The target was a SnoaL-like domain-containing protein from Actinomycetes, or possibly one domain of it: MTPSEIFDSMRARWLANLPTCEADSLADDVVIETPFAAPGRPTRTEGKQRVLEYTQAGRAVFPVRFDDCRNVVVHETADPEVIVVEYELVGTHTATGVTASAPFIGVLRTRDGKLAHWREYQHTLAIAQAVGQA

The starting binder was a nanobody (VHH): QVQLVESGGGVVQAGGSLRLSCAASGSTLSKYPNAWYRQAPGNVRRLVAAINERYGIINYEDSVRGRFTISRDNAENTVSLQMNSLKPEDTAIYYCNVLDLEYWGDPPIESWGQGTQVTVSS

Backbone model:
């Protein structure tokens, strides 16, 4: 899969309220980074088992159901295995029914058709407001 | 440091039931979401059931939905997994953990207990 096809799969999975990643789409040494994570939160998750645990947990207990992933802009790079993608996730809080959105930038790298690295720059304040408004 | 002790595993015939229990020390379970994971031989550890009482969320892996029930006893600081209609495919080591989540989901804490073995014979 290309990096853009990997992102399209992630987007489809978010909108189906599924974990972001499947095991078969991940390199064994995959890395996820979240450089803007709130203080005290991990900014780096390494390895296929840890990444699967991470993305499963996020869908299992996060109090927001995703309604849309919009304003998607894919920037191709000189490396065909790397893209930069801008996107906005729209979600509804499962307890309050309040809808909110947050913008993101993701840098995705593939290797041998599998996700090898995903660095997601999150709008941490918007996310915190969306989950804390309950 | 959070320490987790799983118990209640054993050998059971297909169609039988088991109740797993997880006790935590070094943290109060009610402050965080909790989950049960399982790991069959040769496979990665995968989430089976999760509970986030703060937001009224309970979720299950599709293969166990309707057969397994996660619950939490805040007075005893334990989380449990009632497993009914067990199948040979449920054979695995079962682990509990604390999920330190506020945003898109953080991984479980890196410290795992020893787990509890569940073996379902046909």
């Amino acid at each position: 899969m290309t990096p853009s096809e990997i992102f399209d799969s992630m987007r489809a999975r978010w909108l189906a309220n599924l974990p972001t990643c499947e095991a078969d789409s991940l390199a064994d040494d995959v890395v996820i980074e979240t450089p803007f994570a709130a203080p005290g939160r991990p900014t780096r998750t390494e390895g296929k088992q840890r990444v699967l645990e991470y993305t499963q947990a996020g869908r299992a207990v996060f109090p927001v159901r995703f309604d849309d992933c919009r304003n998607v802009v894919v920037h191709e790079t000189a490396d065909p295995e790397v893209i930069v993608v801008e996107y906005e996730l729209v979600g509804t809080h499962t307890a309050t029914g309040v809808t909110a959105s947050a913008p993101f930038i993701g840098v995705l790298r593939t290797r041998d058709g599998k996700l090898a690295h995903w660095r997601e720059y999150q709008h941490t304040l918007a996310i915190a407001q969306a989950v804390g408004q309950a | 440091q959070v320490q987790l002790v799983e118990s209640g595993g054993g050998v059971v015939q297909a169609g039988g039931s088991l109740r797993l229990s997880c006790a935590a020390s070094g943290s109060t379970l009610s402050k965080y979401p909790n989950a049960w994971y399982r790991q069959a031989p040769g496979n990665v550890r995968r989430l089976v059931a999760a509970i986030n009482e703060r937001y009224g969320i309970i979720n299950y892996e599709d293969s166990v939905r309707g057969r397994f029930t996660i619950s939490r006893d805040n007075a005893e600081n334990t989380v449990s997994l009632q497993m009914n209609s067990l199948k040979p495919e449920d054979t695995a080591i079962y682990y509990c953990n604390v999920l330190d989540l506020e945003y898109w989901g953080d991984p479980p804490i890196e410290s795992w207990g020893q787990g509890t073995q569940v073996t379902v014979s046909s």

The site comprised a target helix carrying Glu53, Ala57 and Val61, a loop carrying Arg41, and a hydrophobic patch around Phe62, Phe66 and Ile127. The nanobody's framework and CDR2 lay along the helix, while CDR3 reached the loop and the patch. Residues are numbered sequentially along each chain, not by an antibody scheme. All structures and binding outcomes here were predicted, with no affinity measurements behind them.

## Step 1: binder positions 52 and 102

One would expect the variant with p.Asn52Ile and p.Glu102Gly to bind more weakly than the starting design. Binder Asn52 had touched target Val61 and hydrogen-bonded to its backbone, while binder Glu102 had rested against target Arg41. An isoleucine side chain cannot make that bond, and glycine has no side chain to offer. Either loss could have mattered, but the variant could not be placed reliably. The starting design remained the running best.

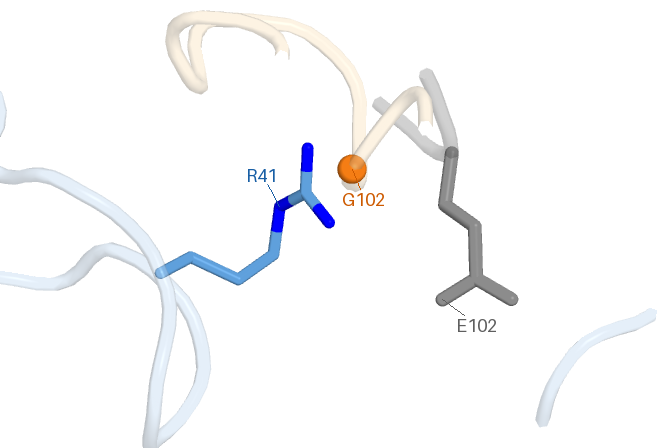
The p.Glu102Gly swap beside target Arg41, with the old side chain gray, the new residue orange and the target's residues blue. In every panel, a dashed line is a polar contact in that particular model; the text counts only contacts that most of the models share.

## Step 2: binder position 103

With p.Tyr103Phe in place, the target was predicted to be engaged about as well as by the running best. Binder Tyr103 had lain against target Ala38, Thr124, Ile127 and Ala128. Its hydroxyl was perhaps dispensable, although the variant's position on the target was too uncertain to confirm that the ring stayed put. The swap was not kept.

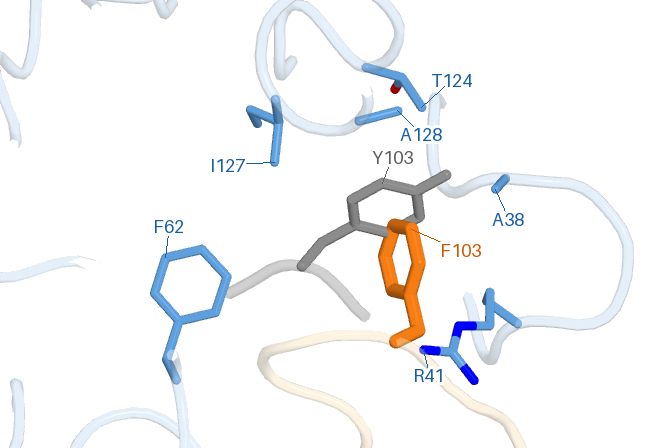
The p.Tyr103Phe variant laid onto the earlier pose, with target Ala38, Arg41, Thr124, Ile127 and Ala128.

## Step 3: binder positions 99 and 103

For p.Leu99Phe with p.Tyr103Trp, the predicted outcome was a gain of affinity. Binder Phe99 covered target Ala57 and Val61, as leucine had. Binder Trp103 kept target Ala38, Thr124 and Ala128 but left Ile127. Elsewhere, binder Tyr37 gained a hydrogen bond to the backbone of target Glu53, while binder Glu102 lost touch with target Arg41. Larger rings may have buried more of these mostly nonpolar surfaces, though neither swap could be credited alone. Both entered the running best.

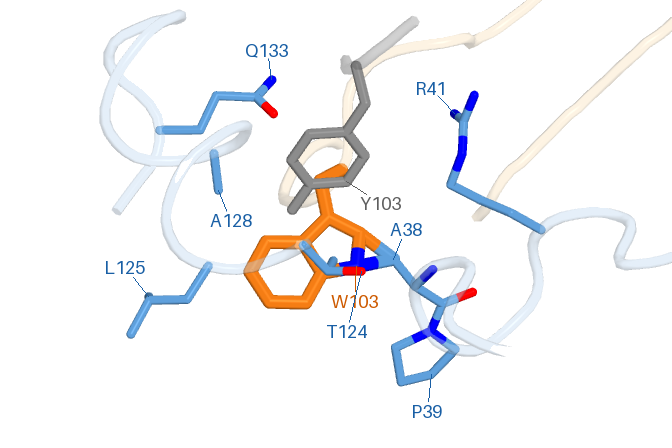
The p.Tyr103Trp swap, with the old binder laid onto the new pose, near target Ala38, Thr124 and Ala128.

## Step 4: binder position 108

When p.Pro108Ser was introduced, the modelled complex was weaker. In the running best, binder Pro108 had sat against target Gly40 and Arg41, whereas serine met Pro42 instead. Proline restricts the backbone and presents a nonpolar ring, so the swap may have loosened CDR3 as well as altering its fit. Proline was retained.

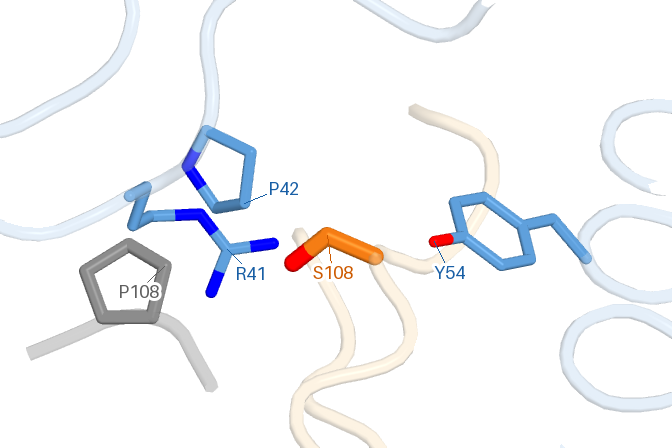
The p.Pro108Ser swap, with the old binder laid onto the new pose, near target Arg41, Pro42 and Tyr54.

## Step 5: binder positions 54 and 101

One would expect the variant with p.Arg54Lys and p.Leu101Phe to bind far more tightly than the running best. Binder Arg54 had only grazed target Gln133, and lysine found no lasting partner. Binder Leu101 had by then been hydrogen-bonding through its backbone to target Arg41, whereas Phe101 lay on target Ala57, Gly58 and Val61.

The pose shifted, and target Arg41 gained a salt bridge with binder Asp100 and contact with binder Glu102. Small residues such as alanine and glycine leave room on a helix for a flat ring, which made Phe101 the likelier contributor, although it was not tested alone. Both swaps were carried forward.

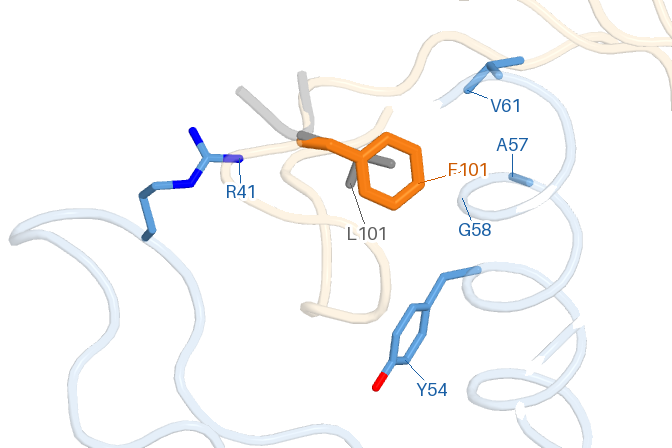
The p.Leu101Phe swap, with target Arg41, Ala57, Gly58 and Val61.

## Step 6: binder position 104

With p.Trp104Pro in place, the target was predicted to be engaged far better than by the running best. Binder Trp104 had touched target Trp14, Gly58, Arg59, Phe62 and Phe66, and proline kept only Gly58 and Phe62. Binder Tyr55 gained a hydrogen bond to the backbone of target Val131, though backbone hydrogen bonds were lost elsewhere.

The smaller footprint did not explain the gain, but proline may have fixed the loop in a well-fitting turn. In this design, binder Trp103 occupied the hydrophobic patch that Trp104 had held at the start. The variant became the running best.

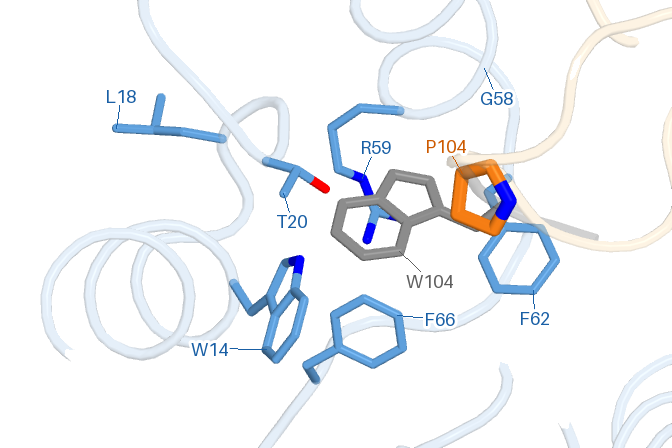
The p.Trp104Pro swap, with target Trp14, Gly58, Arg59, Phe62 and Phe66.

## Step 7: binder positions 100 and 101

For p.Asp100Tyr with p.Phe101Tyr, the predicted outcome was a loss of affinity. Binder Tyr100 touched and hydrogen-bonded to target Arg41, replacing aspartate's salt bridge. Binder Tyr101 hydrogen-bonded to the backbone of target Gly58 and stayed on Val61, but lost Phe62. The new bonds apparently did not repay the loss of a charge pair, the cost of a hydroxyl on a nonpolar surface, or both. Neither swap was kept.

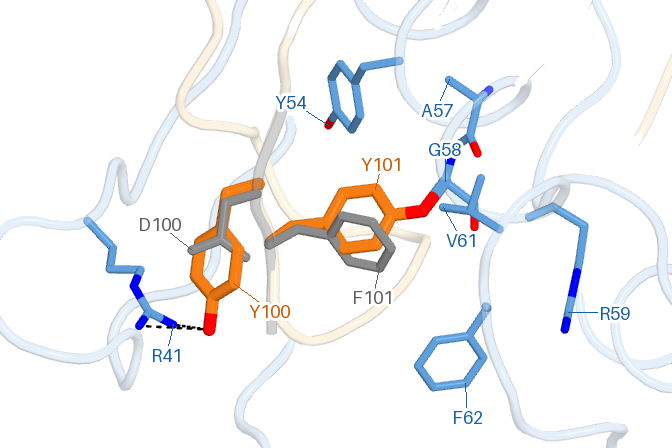
The p.Asp100Tyr and p.Phe101Tyr swaps, with target Arg41, Gly58, Val61 and Phe62.

## Step 8: binder positions 33 and 109

When p.Pro33Tyr and p.Ile109Tyr were introduced, the modelled complex was about as tight as before. Binder Tyr33 met target Val61 just as proline had. Binder Tyr109 kept isoleucine's contact with target Pro42 but not that with Arg41. The larger rings found no new partners, and gains and losses elsewhere may have cancelled. The running best was unchanged.

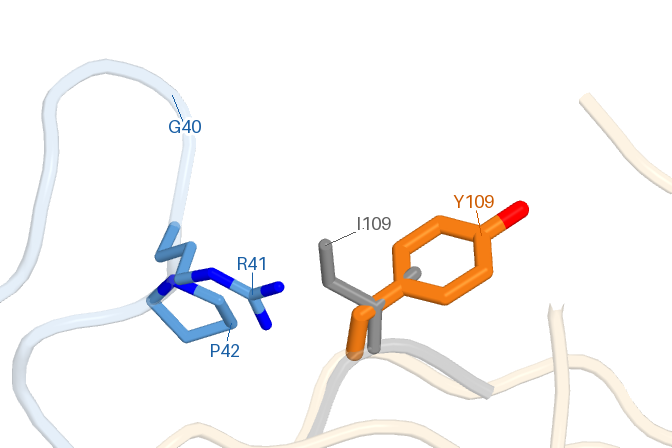
The p.Ile109Tyr swap, with target Gly40, Arg41 and Pro42.

## Step 9: binder positions 104 and 106

One would expect the variant with p.Pro104Gly and p.Asp106Met to bind far more weakly than the running best. Binder Gly104 left target Gly58 and Phe62 and made a backbone hydrogen bond to Thr34. Binder Asp106 had touched target Thr34 and hydrogen-bonded to Gln122, despite the like charge of nearby Glu120. Methionine lay against target Pro42 and Tyr54 instead, and the pose shifted. Glycine's flexibility or the loss of a polar anchor could have unsettled CDR3. Both swaps were dropped.

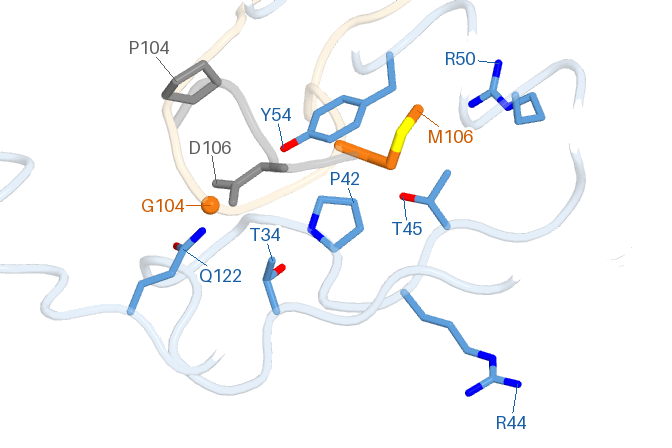
The p.Pro104Gly and p.Asp106Met swaps, with the old binder laid onto the new pose, near target Thr34, Pro42, Tyr54 and Gln122.

## Step 10: binder positions 33 and 55

With p.Pro33Val and p.Tyr55His in place, the target was predicted to be engaged less well than by the running best. Binder Val33 preserved the contact with target Val61. Binder Tyr55 had rested on target Pro63 and His93 and hydrogen-bonded to the backbone of Val131, but histidine retained only Pro63. Its shorter reach was the more evident explanation, though the swaps were not separated. Neither was kept.

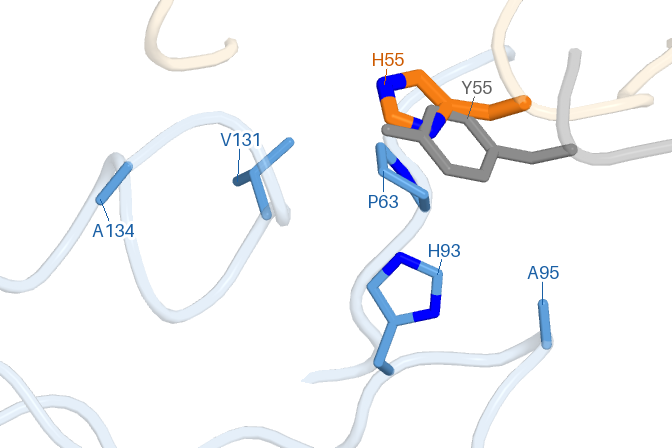
The p.Tyr55His swap, with target Pro63, His93 and Val131.

## Step 11: binder positions 55 and 99

For p.Tyr55Leu with p.Phe99Ile, the predicted outcome was a large loss of affinity. Binder Leu55, like histidine, touched target Pro63 but missed His93 and Val131. Binder Ile99 still met target Ala57 and Val61, though a branched side chain may have covered them less fully than a ring. The result again suggested that position 55 needed tyrosine's length and hydroxyl, but either swap could have contributed. The running best stood.

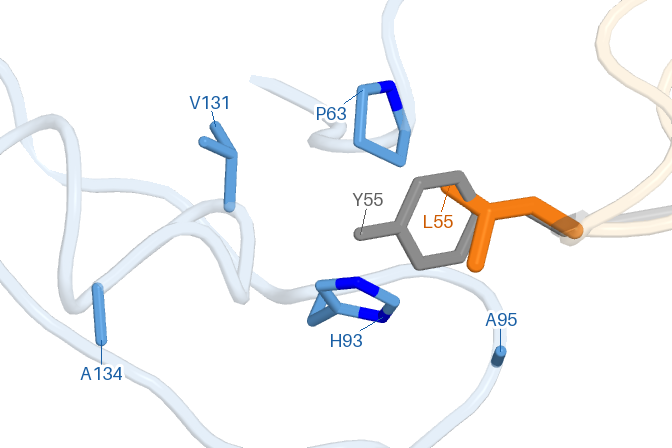
The p.Tyr55Leu swap, with target Pro63, His93 and Val131.

## Step 12: binder position 101

When p.Phe101Asp was introduced, the modelled complex was far weaker. Binder Asp101 formed a salt bridge with target Arg41 but abandoned target Gly58, Val61 and Phe62. Because this swap came alone, it was good evidence that covering the nonpolar surface was worth more here than another acid near the arginine. Phenylalanine was retained.

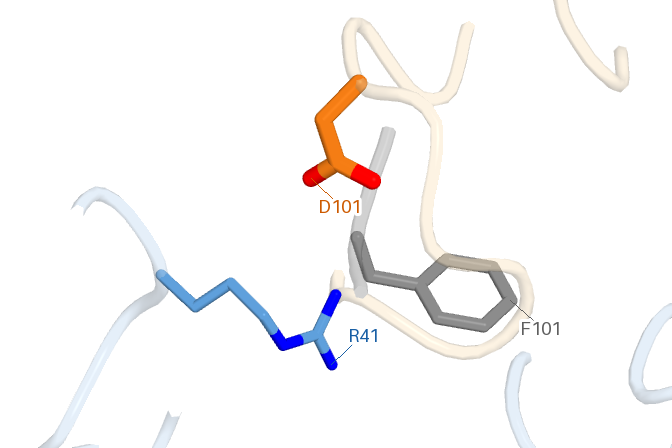
The p.Phe101Asp swap, with the old binder laid onto the new pose, beside target Arg41.

## Step 13: binder position 100

One would expect the p.Asp100Glu variant to bind about as tightly as the running best. Binder Glu100 preserved the salt bridge with target Arg41, although binder Glu102 lost its hydrogen bond to the backbone of target Ala38. The flexible arginine seemed to accept an acid of either length. Aspartate stayed.

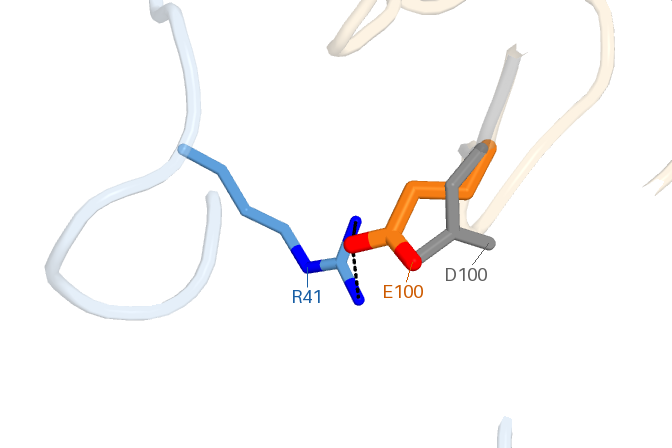
The p.Asp100Glu swap beside target Arg41.

## Step 14: binder positions 99 and 102

With p.Phe99Tyr and p.Glu102Ser in place, the target was predicted to be engaged far less well than by the running best. Binder Tyr99 kept target Ala57 but lost Val61. Binder Ser102 still touched target Arg41, without glutamate's salt bridge to it or its hydrogen bond to the backbone of Ala38. Binder Tyr55 also lost its bond to target Val131. Poorer cover of the helix and a looser hold on the loop were both plausible causes. Neither swap was kept.

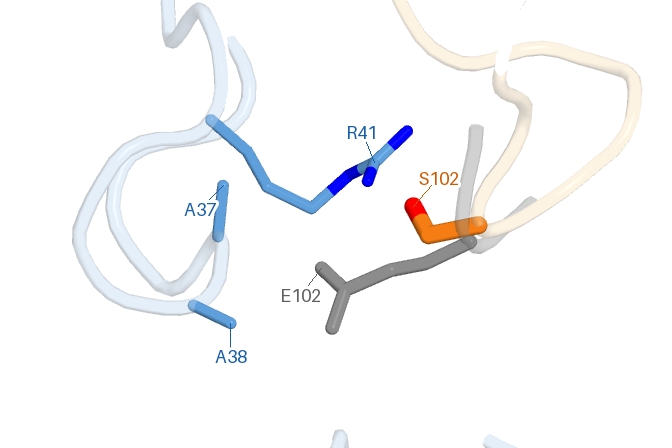
The p.Glu102Ser swap, with target Ala37, Ala38 and Arg41.

## Step 15: binder position 57

For p.Ile57Pro, the predicted outcome was a large loss of affinity. Binder Ile57 had lain against target Val61 and Pro63, whereas proline made no persistent contact. Binder Asn52 also stopped resting against target Val61, and binder Tyr55 lost its bond to target Val131. Proline probably distorted CDR2 in addition to removing a hydrophobic contact. Isoleucine was retained.

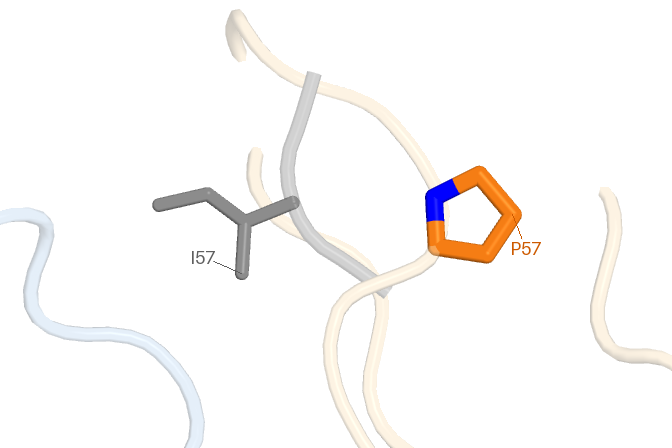
The p.Ile57Pro swap, with the old binder laid onto the new pose and no target residue close enough to be drawn.

## The resulting design

The overall best came from step 6 and carried p.Arg54Lys, p.Leu99Phe, p.Leu101Phe, p.Tyr103Trp and p.Trp104Pro. It was predicted to bind far more tightly than the starting design, through a confidently modelled interface.

Its sequence was: QVQLVESGGGVVQAGGSLRLSCAASGSTLSKYPNAWYRQAPGNVRRLVAAINEKYGIINYEDSVRGRFTISRDNAENTVSLQMNSLKPEDTAIYYCNVFDFEWPGDPPIESWGQGTQVTVSS

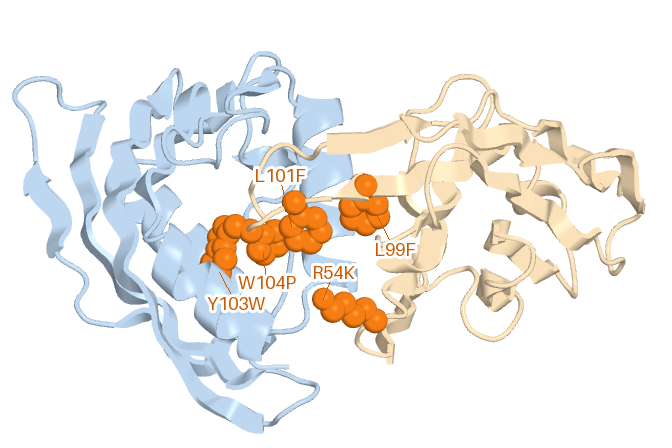
The whole final complex, with the target pale blue, the binder pale orange and side chains that differ from the start as orange spheres.

## What the target wanted

The predictions favored hydrophobic cover of the target surface from Ala57 to Pro63, supplied by binder Ile57, Phe99 and Phe101. Binder Trp103 filled the patch of target Phe62, Phe66, Leu89, Phe104 and Ile127, and proline was strongly preferred to tryptophan beside it at binder position 104. Proline was also preferred to serine at binder position 108.

Around this core, the favored design had acids at binder positions 100 and 102 facing target Arg41, with aspartate or glutamate serving at 100. It also had binder Tyr55 reaching target His93 and Val131, and binder Asn52 and Asp106 as hydrogen-bonding partners. Apart from the exchange of acids, the evidence for these came from paired swaps and was less certain.

The clearest things to avoid were an acid at binder position 101 and proline at 57. More tentatively, the predictions disfavored shorter side chains at binder position 55, glycine at 104, added hydroxyls on the rings at 99 and 101, and removal of the acids facing target Arg41.